# A helical minibinder against a Vagococcus RGS domain protein

The starting design was an 80-residue minibinder whose first three helices lay against an RGS domain-containing protein from Vagococcus.

Target sequence, possibly one domain of the protein: MSTLFNTVQYRLPDKDIQTFLSYIEERKLFQYLDYFLLDRQRFFPQFQEEMTYLDSDTTISQAFLDAHHYHVVSRTIDGDYLAANNQQVVVIPKSFHLNDLEYFNMPMIDFWVALEKGEIDSQFLPDFSSDMMEDIEEPIEESSTSLDEPPQKSNWFRRLFH

Starting design: RYREDYRLLMRRYGLPRFIVYRIVPLARLPDHLVDIYYASYPREELERYLEIFETARLANPELQARFARAAERLRAYLGR

Modelled complex:
């Protein structure tokens, strides 16, 4: 059942972004739903390399992040990033273009709680409603579809998080 | 809200959760971004996604229409 951040919100003393980031690090909550990587030490060097490579006045920059006090919080398996300050969460698609950014006006912890409830409508992120997550935790059963080719999953997953 | 369709894709097609979390967003992407995302996948995986987009019968008509558009764009990308 995907109620992790609903529980975490009651363990945080406030909704400050640094409080959230410290909690993630202390509790080693580095992966979520097989989709989000929250281990900043693993994803942030790649984020910086991608941002520096693009080096354009139409893409995000360190100056843009600093001006808005955005902290990069997560990378997804699709190569998108989440960043936040105390008022906003920003989805950064892999294009890094400023015109492609998707904004949600809420603190980071509230964003995760809303995401779990299926209340986030995003062009980039899937629906993670808790009712759907509960259904997924059913016992292991064999697939009834022709898409039963199992073996490449781990290499593909690692490449996206590299 | 696509909860019933996510459940259908996982149960009927046997897809792992993280694959469903990928194929549904791929159907929703803005058109100007799709090629960047397609380029990050092996061709074999895109061919499997195309089959899903073409054959899945979803309960939500908006998502069904997005799957139809995603199939059209993916066929063009794959040269089909």
């Amino acid at each position: 059942m995907s109620t992790l951040f609903n529980t975490v919100q009651y363990r945080l003393p406030d909704k400050d972004i640094q409080t959230f980031l410290s909690y993630i690090e202390e509790r080693k909550l580095f992966q979520y739903l097989d989709y989000f990587l929250l281990d900043r030490q693993r994803f942030f060097p790649q984020f910086q390399e991608e941002m520096t490579y693009l080096d354009s006045d139409t893409t995000i920059s360190q100056a843009f992040l600093d001006a808005h006090h955005y902290h990069v919080v997560s990378r997804t398996i699709d190569g998108d990033y989440l960043a936040a300050n105390n008022q906003q969460v920003v989805v950064i698609p892999k294009s890094f273009h400023l015109n492609d950014l998707e904004y949600f006006n809420m603190p980071m912890i509230d964003f995760w709680v809303a995401l779990e409830k299926g209340e986030i409508d995003s062009q980039f992120l899937p629906d993670f409603s808790s009712d759907m997550m509960e259904d997924i935790e059913e016992p292991i059963e064999e697939s009834s579809t022709s898409l039963d080719e199992p073996p490449q999953k781990s290499n593909w997953f690692r490449r996206l998080f590299h | 809200r696509y909860r019933e369709d996510y459940r259908l894709l996982m149960r009927r097609y046997g897809l792992p959760r993280f694959i469903v979390y990928r194929i549904v967003p791929l159907a929703r992407l803005p058109d100007h971004l799709v090629d960047i995302y397609y380029a990050s996948y092996p061709r074999e995986e895109l061919e499997r996604y195309l089959e899903i987009f073409e054959t899945a019968r979803l309960a939500n008509p908006e998502l069904q229409a997005r799957f139809a558009r995603a199939a059209e764009r993916l066929r063009a990308y794959l040269g089909r």

Helix 1 ran along the target from Pro126 to Ile136. Helix 2 crossed the target's Pro126 and reached Ile77 and Asp78, while helix 3 met its Asp80, Lys94, Asp100 and Phe124. All structures and outcomes here were computed rather than measured, with each effect judged by comparing predicted interfaces. Each trial altered the working design, meaning the best one up to that point.

## Helix 2 and the target loop around Phe124

The first trial, P25K, replaced a helix 2 proline that rested on the target's Pro126. The prediction flagged it as probably far tighter than the start, and it was kept. The binder shifted, and Lys25 lay against the target's Asp78 and Phe124, forming a salt bridge to Asp80 and a hydrogen bond to the Phe124 backbone. A positive charge likely suited this acidic spot, and removing a proline may also have eased the helix.

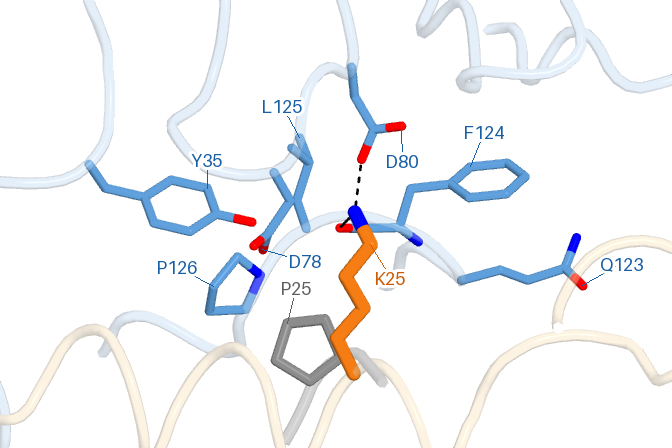
P25K, with the old side chain in gray, the new one in orange and target residues, including Asp78, Asp80 and Phe124, in blue. In every panel, a dashed line is a polar contact in that particular model; only those that persist from model to model count as bonds in the text.

Next came F18Y/R28K, both in helix 2. Phe18 had touched the target's Ile77, while Arg28 had paired with its Asp121 and hydrogen-bonded to its Ser122 backbone. In a word, the prediction was better, and both substitutions were carried forward. Tyr18 stayed on Ile77, and Lys28 bonded to the target backbone at Ser122 and Leu125 and paired with Asp127. The pose shifted, bringing the binder's Arg1 and Tyr2 onto Asp127 too. The added polar contacts may explain the gain, but neither substitution was tested alone.

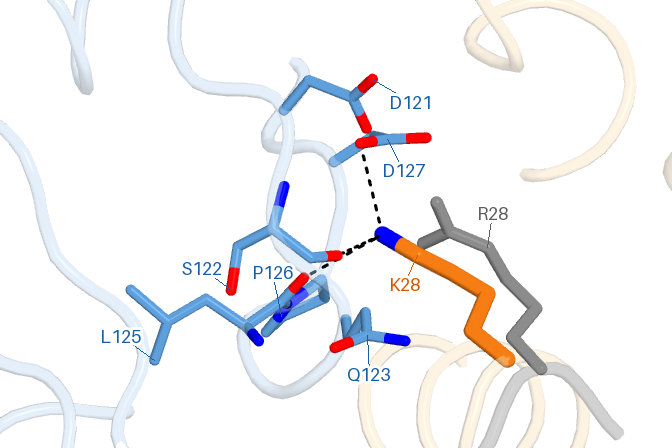
R28K beside target residues including Asp121, Ser122, Leu125 and Asp127.

## Helices 2 and 3, facing Lys94, Asp100 and Asp127

S40F replaced a helix 3 serine that only grazed the target's Lys94. In the working design, it seemed unfavorable to predicted binding and was dropped. The ring settled against Lys94, but the binder moved and its Arg1 lost the salt bridge to the target's Asp127. Accommodating the bulk may have cost more than the contact returned.

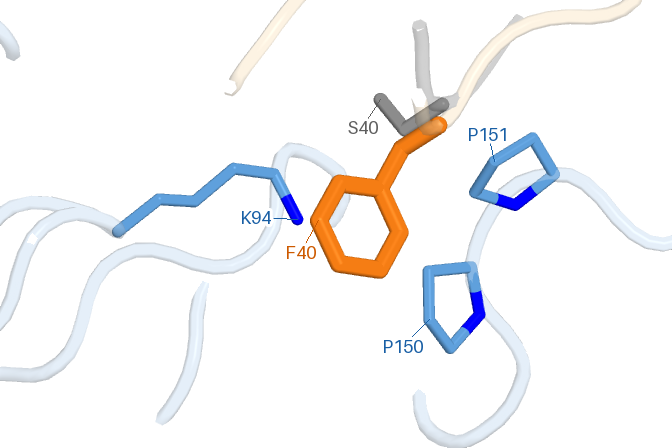
S40F with the target's Lys94, Pro150 and Pro151.

K28L exchanged the helix 2 lysine that engaged the target's Ser122, Leu125 and Asp127. Predicted binding worsened, so lysine stayed. Leucine found no lasting partner, the pose shifted, and the binder's Arg1 and Tyr2 lost their contacts with Asp127. The site probably called for a positively charged hydrogen-bond donor, which both arginine and lysine had supplied.

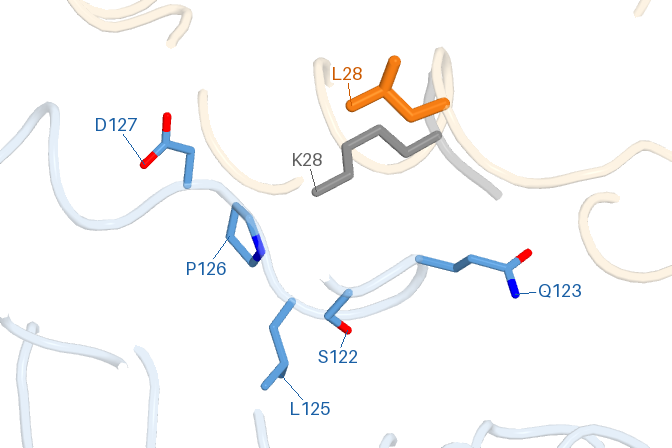
K28L near target residues including Ser122, Leu125 and Asp127.

In helix 3, Y37E replaced a tyrosine that lay against the target's Asp80 and Lys94, hydrogen-bonding to the former and to the backbone of the latter. The bottom line was poorer predicted binding, and tyrosine was retained. Glu37 formed a salt bridge with Lys94 but brought a negative charge close to Asp80, and the binder's Lys25 lost its bond to the target backbone. Repulsion and the loss of tyrosine's bonds likely outweighed the new pairing.

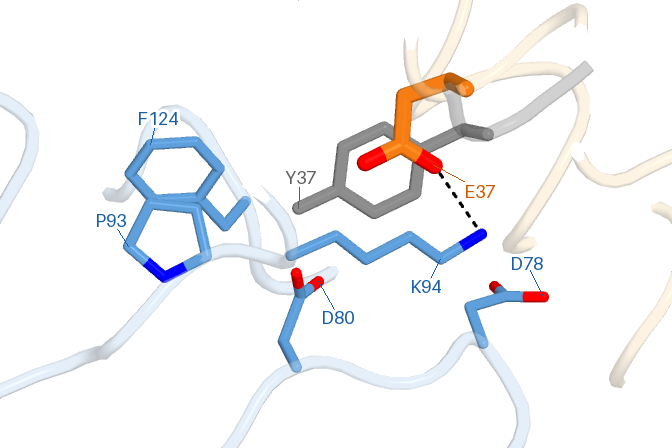
Y37E among target residues including Asp78, Asp80 and Lys94.

H32K changed a helix 3 histidine that hydrogen-bonded to the target's Asp100. It had no appreciable effect on modelled binding and was not adopted. Lysine made a salt bridge to the same aspartate, apparently trading one polar contact for another of similar worth.

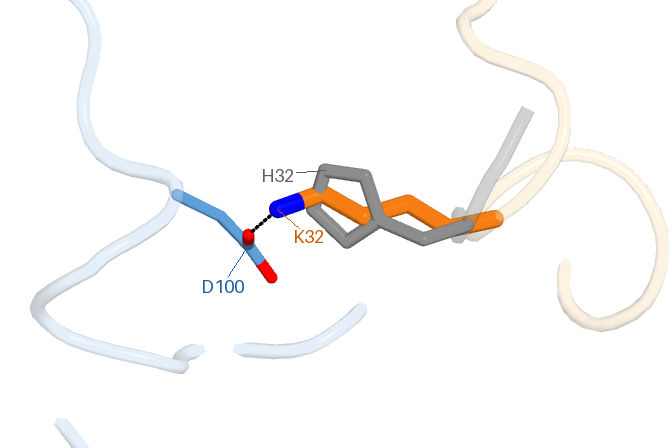
H32K with the target's Asp100.

## The target patch around Tyr35 and Pro126

Y21E altered a helix 2 tyrosine nestled among the target's Tyr35, Pro126, Phe128 and Met132. It was flagged as probably far looser than the working design in the prediction, and was discarded. Of those four partners, glutamate kept only Pro126, and the binder's Tyr6 lost its bond to the target's Asp127 backbone. A carboxylate was presumably a poor substitute for a broad ring on this largely nonpolar patch.

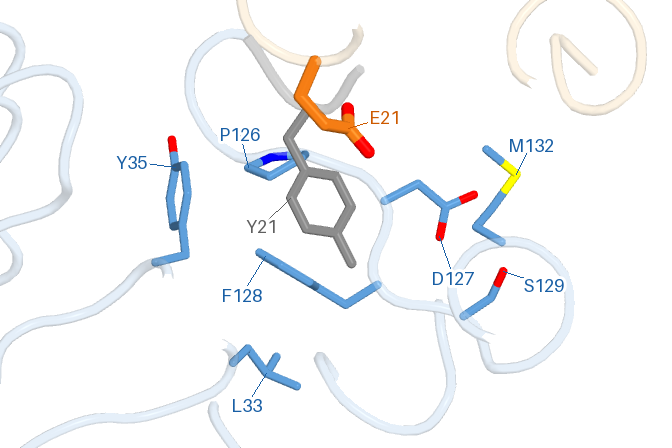
Y21E amid target residues including Tyr35, Pro126, Phe128 and Met132.

## Helix 1, its adjoining loop and helix 3

G14K added a side chain in the loop after helix 1, where glycine had no stable contact with the target. The predicted effect was, in a word, neutral, and glycine remained. Lysine found no steady partner either, which probably explains why the extra charge did so little.

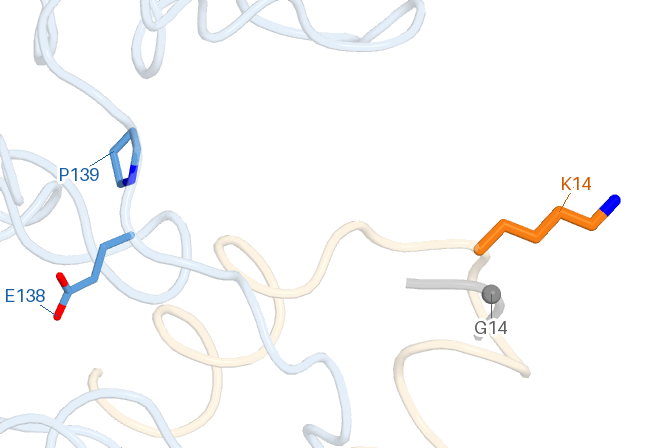
G14K with the target's Glu138 and Pro139.

I36N replaced a helix 3 isoleucine that leaned on the target's Lys94 and Ser95. It appeared to disfavor binding in the model and was set aside. Asparagine only brushed those residues, suggesting that isoleucine's nonpolar bulk had provided useful packing.

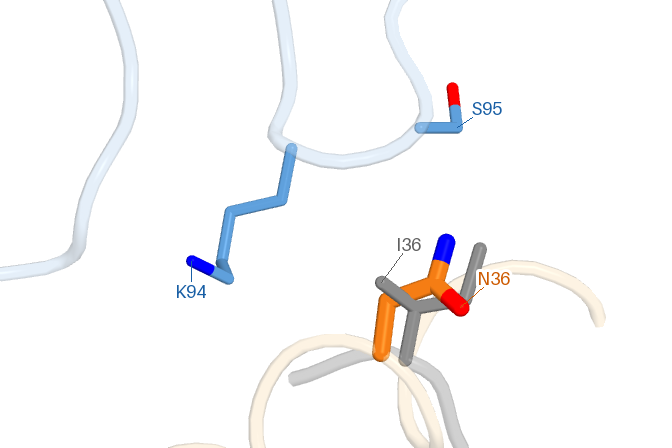
I36N beside the target's Lys94 and Ser95.

R11K swapped a helix 1 arginine that had no persistent target contact. Predicted binding held, and the working design went unchanged. Lysine likewise stayed unengaged, so preserving the charge at an uninvolved position plausibly mattered little.

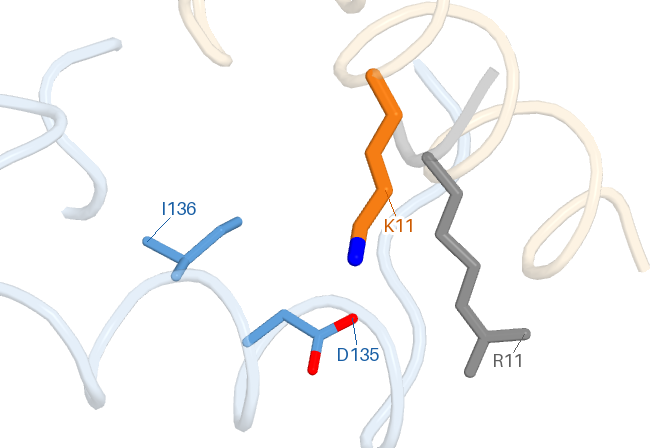
R11K with the target's Asp135 and Ile136.

L33Y changed a helix 3 leucine seated against the target's Asp100 and Phe124. The upshot was much poorer computed binding, so leucine stayed. Tyrosine kept both contacts and even hydrogen-bonded to Asp100, but the pose shifted and the binder's His32 lost its own bond to that residue. The ring may have been too large for the site, although the contacts, several of them gained, did not explain so large a drop.

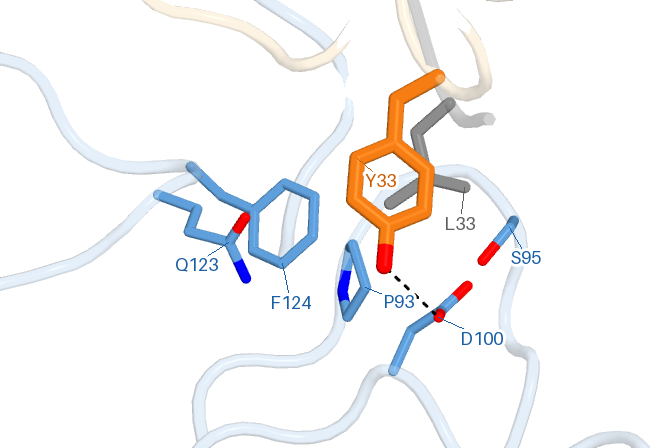
L33Y among target residues including Pro93, Asp100 and Phe124.

M10R replaced a helix 1 methionine that lay against the target's Met132 and Ile136. It improved predicted binding and joined the working design. Arg10 gave up those contacts for salt bridges to the target's Asp131 and Asp135, and the binder's Val24 came to rest on the target's Pro126. A long, positive side chain that reached two aspartates apparently suited this acidic stretch better than a nonpolar one.

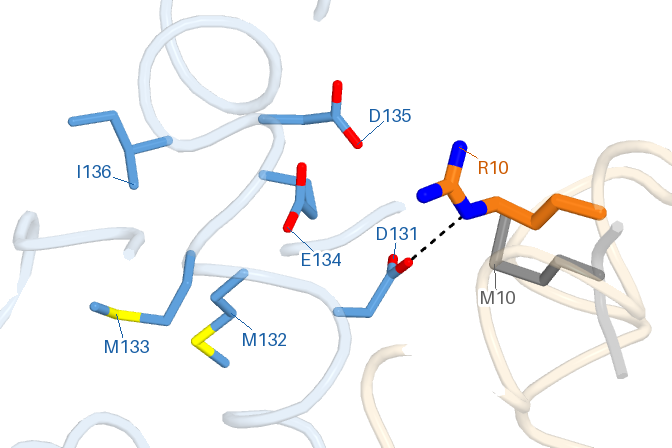
M10R along target residues including Asp131, Met132, Asp135 and Ile136.

## Helices 2 and 3, facing Pro126, Asp100 and Asp80

Y21G removed the helix 2 ring that by then touched the target's Tyr35, Pro126, Phe128 and Asp131 and hydrogen-bonded to the last. The model marked it as probably far looser, and it was not kept. Glycine scarcely reached the target's Pro126 and Met132, the pose shifted, and the binder's Val24 and Lys28 each lost a contact. Glycine may have loosened the helix, but since glutamate had also fared badly, the missing ring was the likelier common cause.

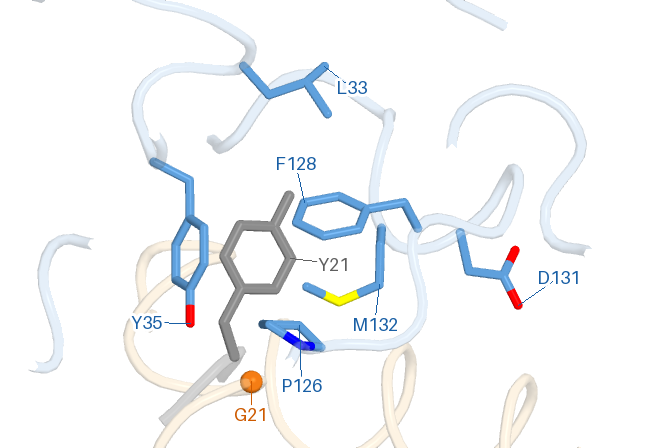
Y21G with target residues including Tyr35, Pro126, Phe128 and Asp131.

H32Y revisited the helix 3 histidine bonded to the target's Asp100. Summed up in a word, the prediction was worse, and histidine remained. Tyrosine kept the hydrogen bond and added packing against Asp100, but the binder's Val24 and Pro30 came away from the target's Pro126 and Gln123, respectively. Since flexible lysine had been tolerated, the larger rigid ring may have disturbed the fit elsewhere.

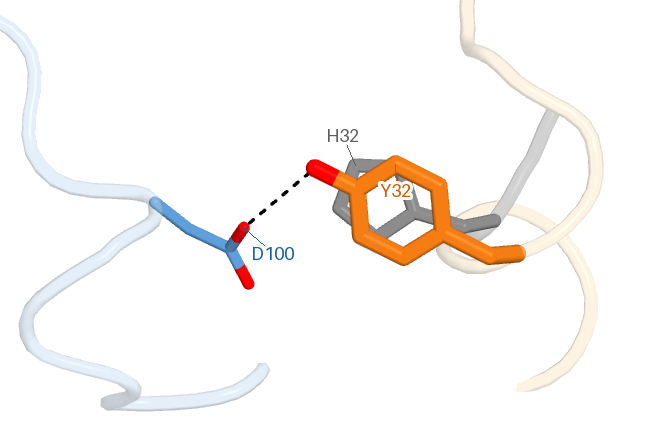
H32Y beside the target's Asp100.

Y18F/K25M changed two helix 2 residues. Tyr18 had touched the target's Ile77, and Lys25 had engaged its Asp78, Asp80 and Phe124 backbone. Together they seemed unfavorable to predicted binding, and neither was adopted. Phe18 kept Ile77 and also reached the target's Trp156 and Leu160, while Met25 lay against Asp78 and Phe124 without the salt bridge or hydrogen bond. Losing those bonds was a plausible cause, given the result of P25K, but the paired trial could not isolate it.

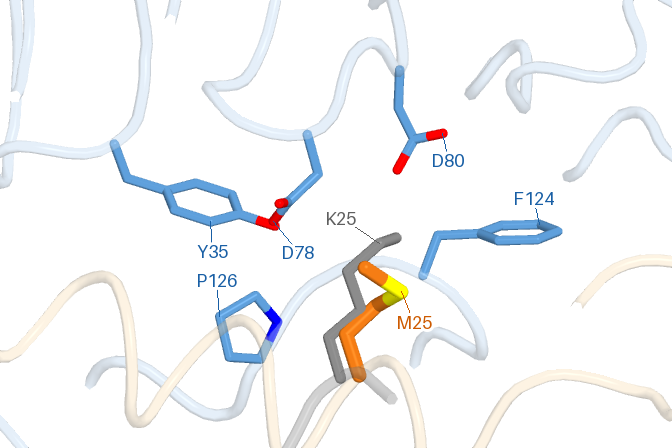
K25M among target residues including Asp78, Asp80 and Phe124.

## The whole interface

The best design carried M10R/F18Y/P25K/R28K. It was predicted to bind far better than the start, with a confidently modelled interface.

Final design: RYREDYRLLRRRYGLPRYIVYRIVKLAKLPDHLVDIYYASYPREELERYLEIFETARLANPELQARFARAAERLRAYLGR

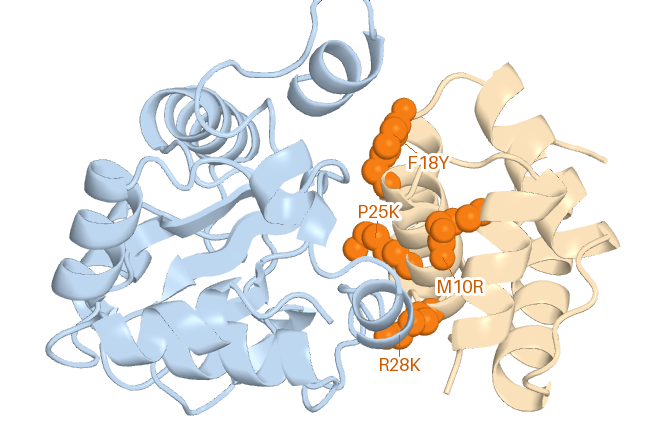
The final complex, with the target in pale blue, the binder in pale orange and side chains that differ from the start as orange spheres.

The predictions favored positive binder side chains placed within reach of the target's acidic groups and backbone: Lys25 at Asp80 and Phe124, Arg10 at Asp131 and Asp135, and Lys28 at Ser122 and Leu125. They also favored the binder's Tyr21 on the target's Tyr35, Pro126 and Phe128, and its Tyr37 spanning the target's Asp80 and Lys94. Aliphatic side chains suited binder positions 33 and 36, histidine or lysine served at 32, and the separate value of Tyr18 remained unresolved.

The predictions weighed most heavily against losing the ring at binder position 21 or putting tyrosine at 33. They also disfavored an acid at 37, leucine at 28, asparagine at 36 and large rings at 32 or 40. Lysine at 11 or 14, where it had no steady partner, brought no expected benefit.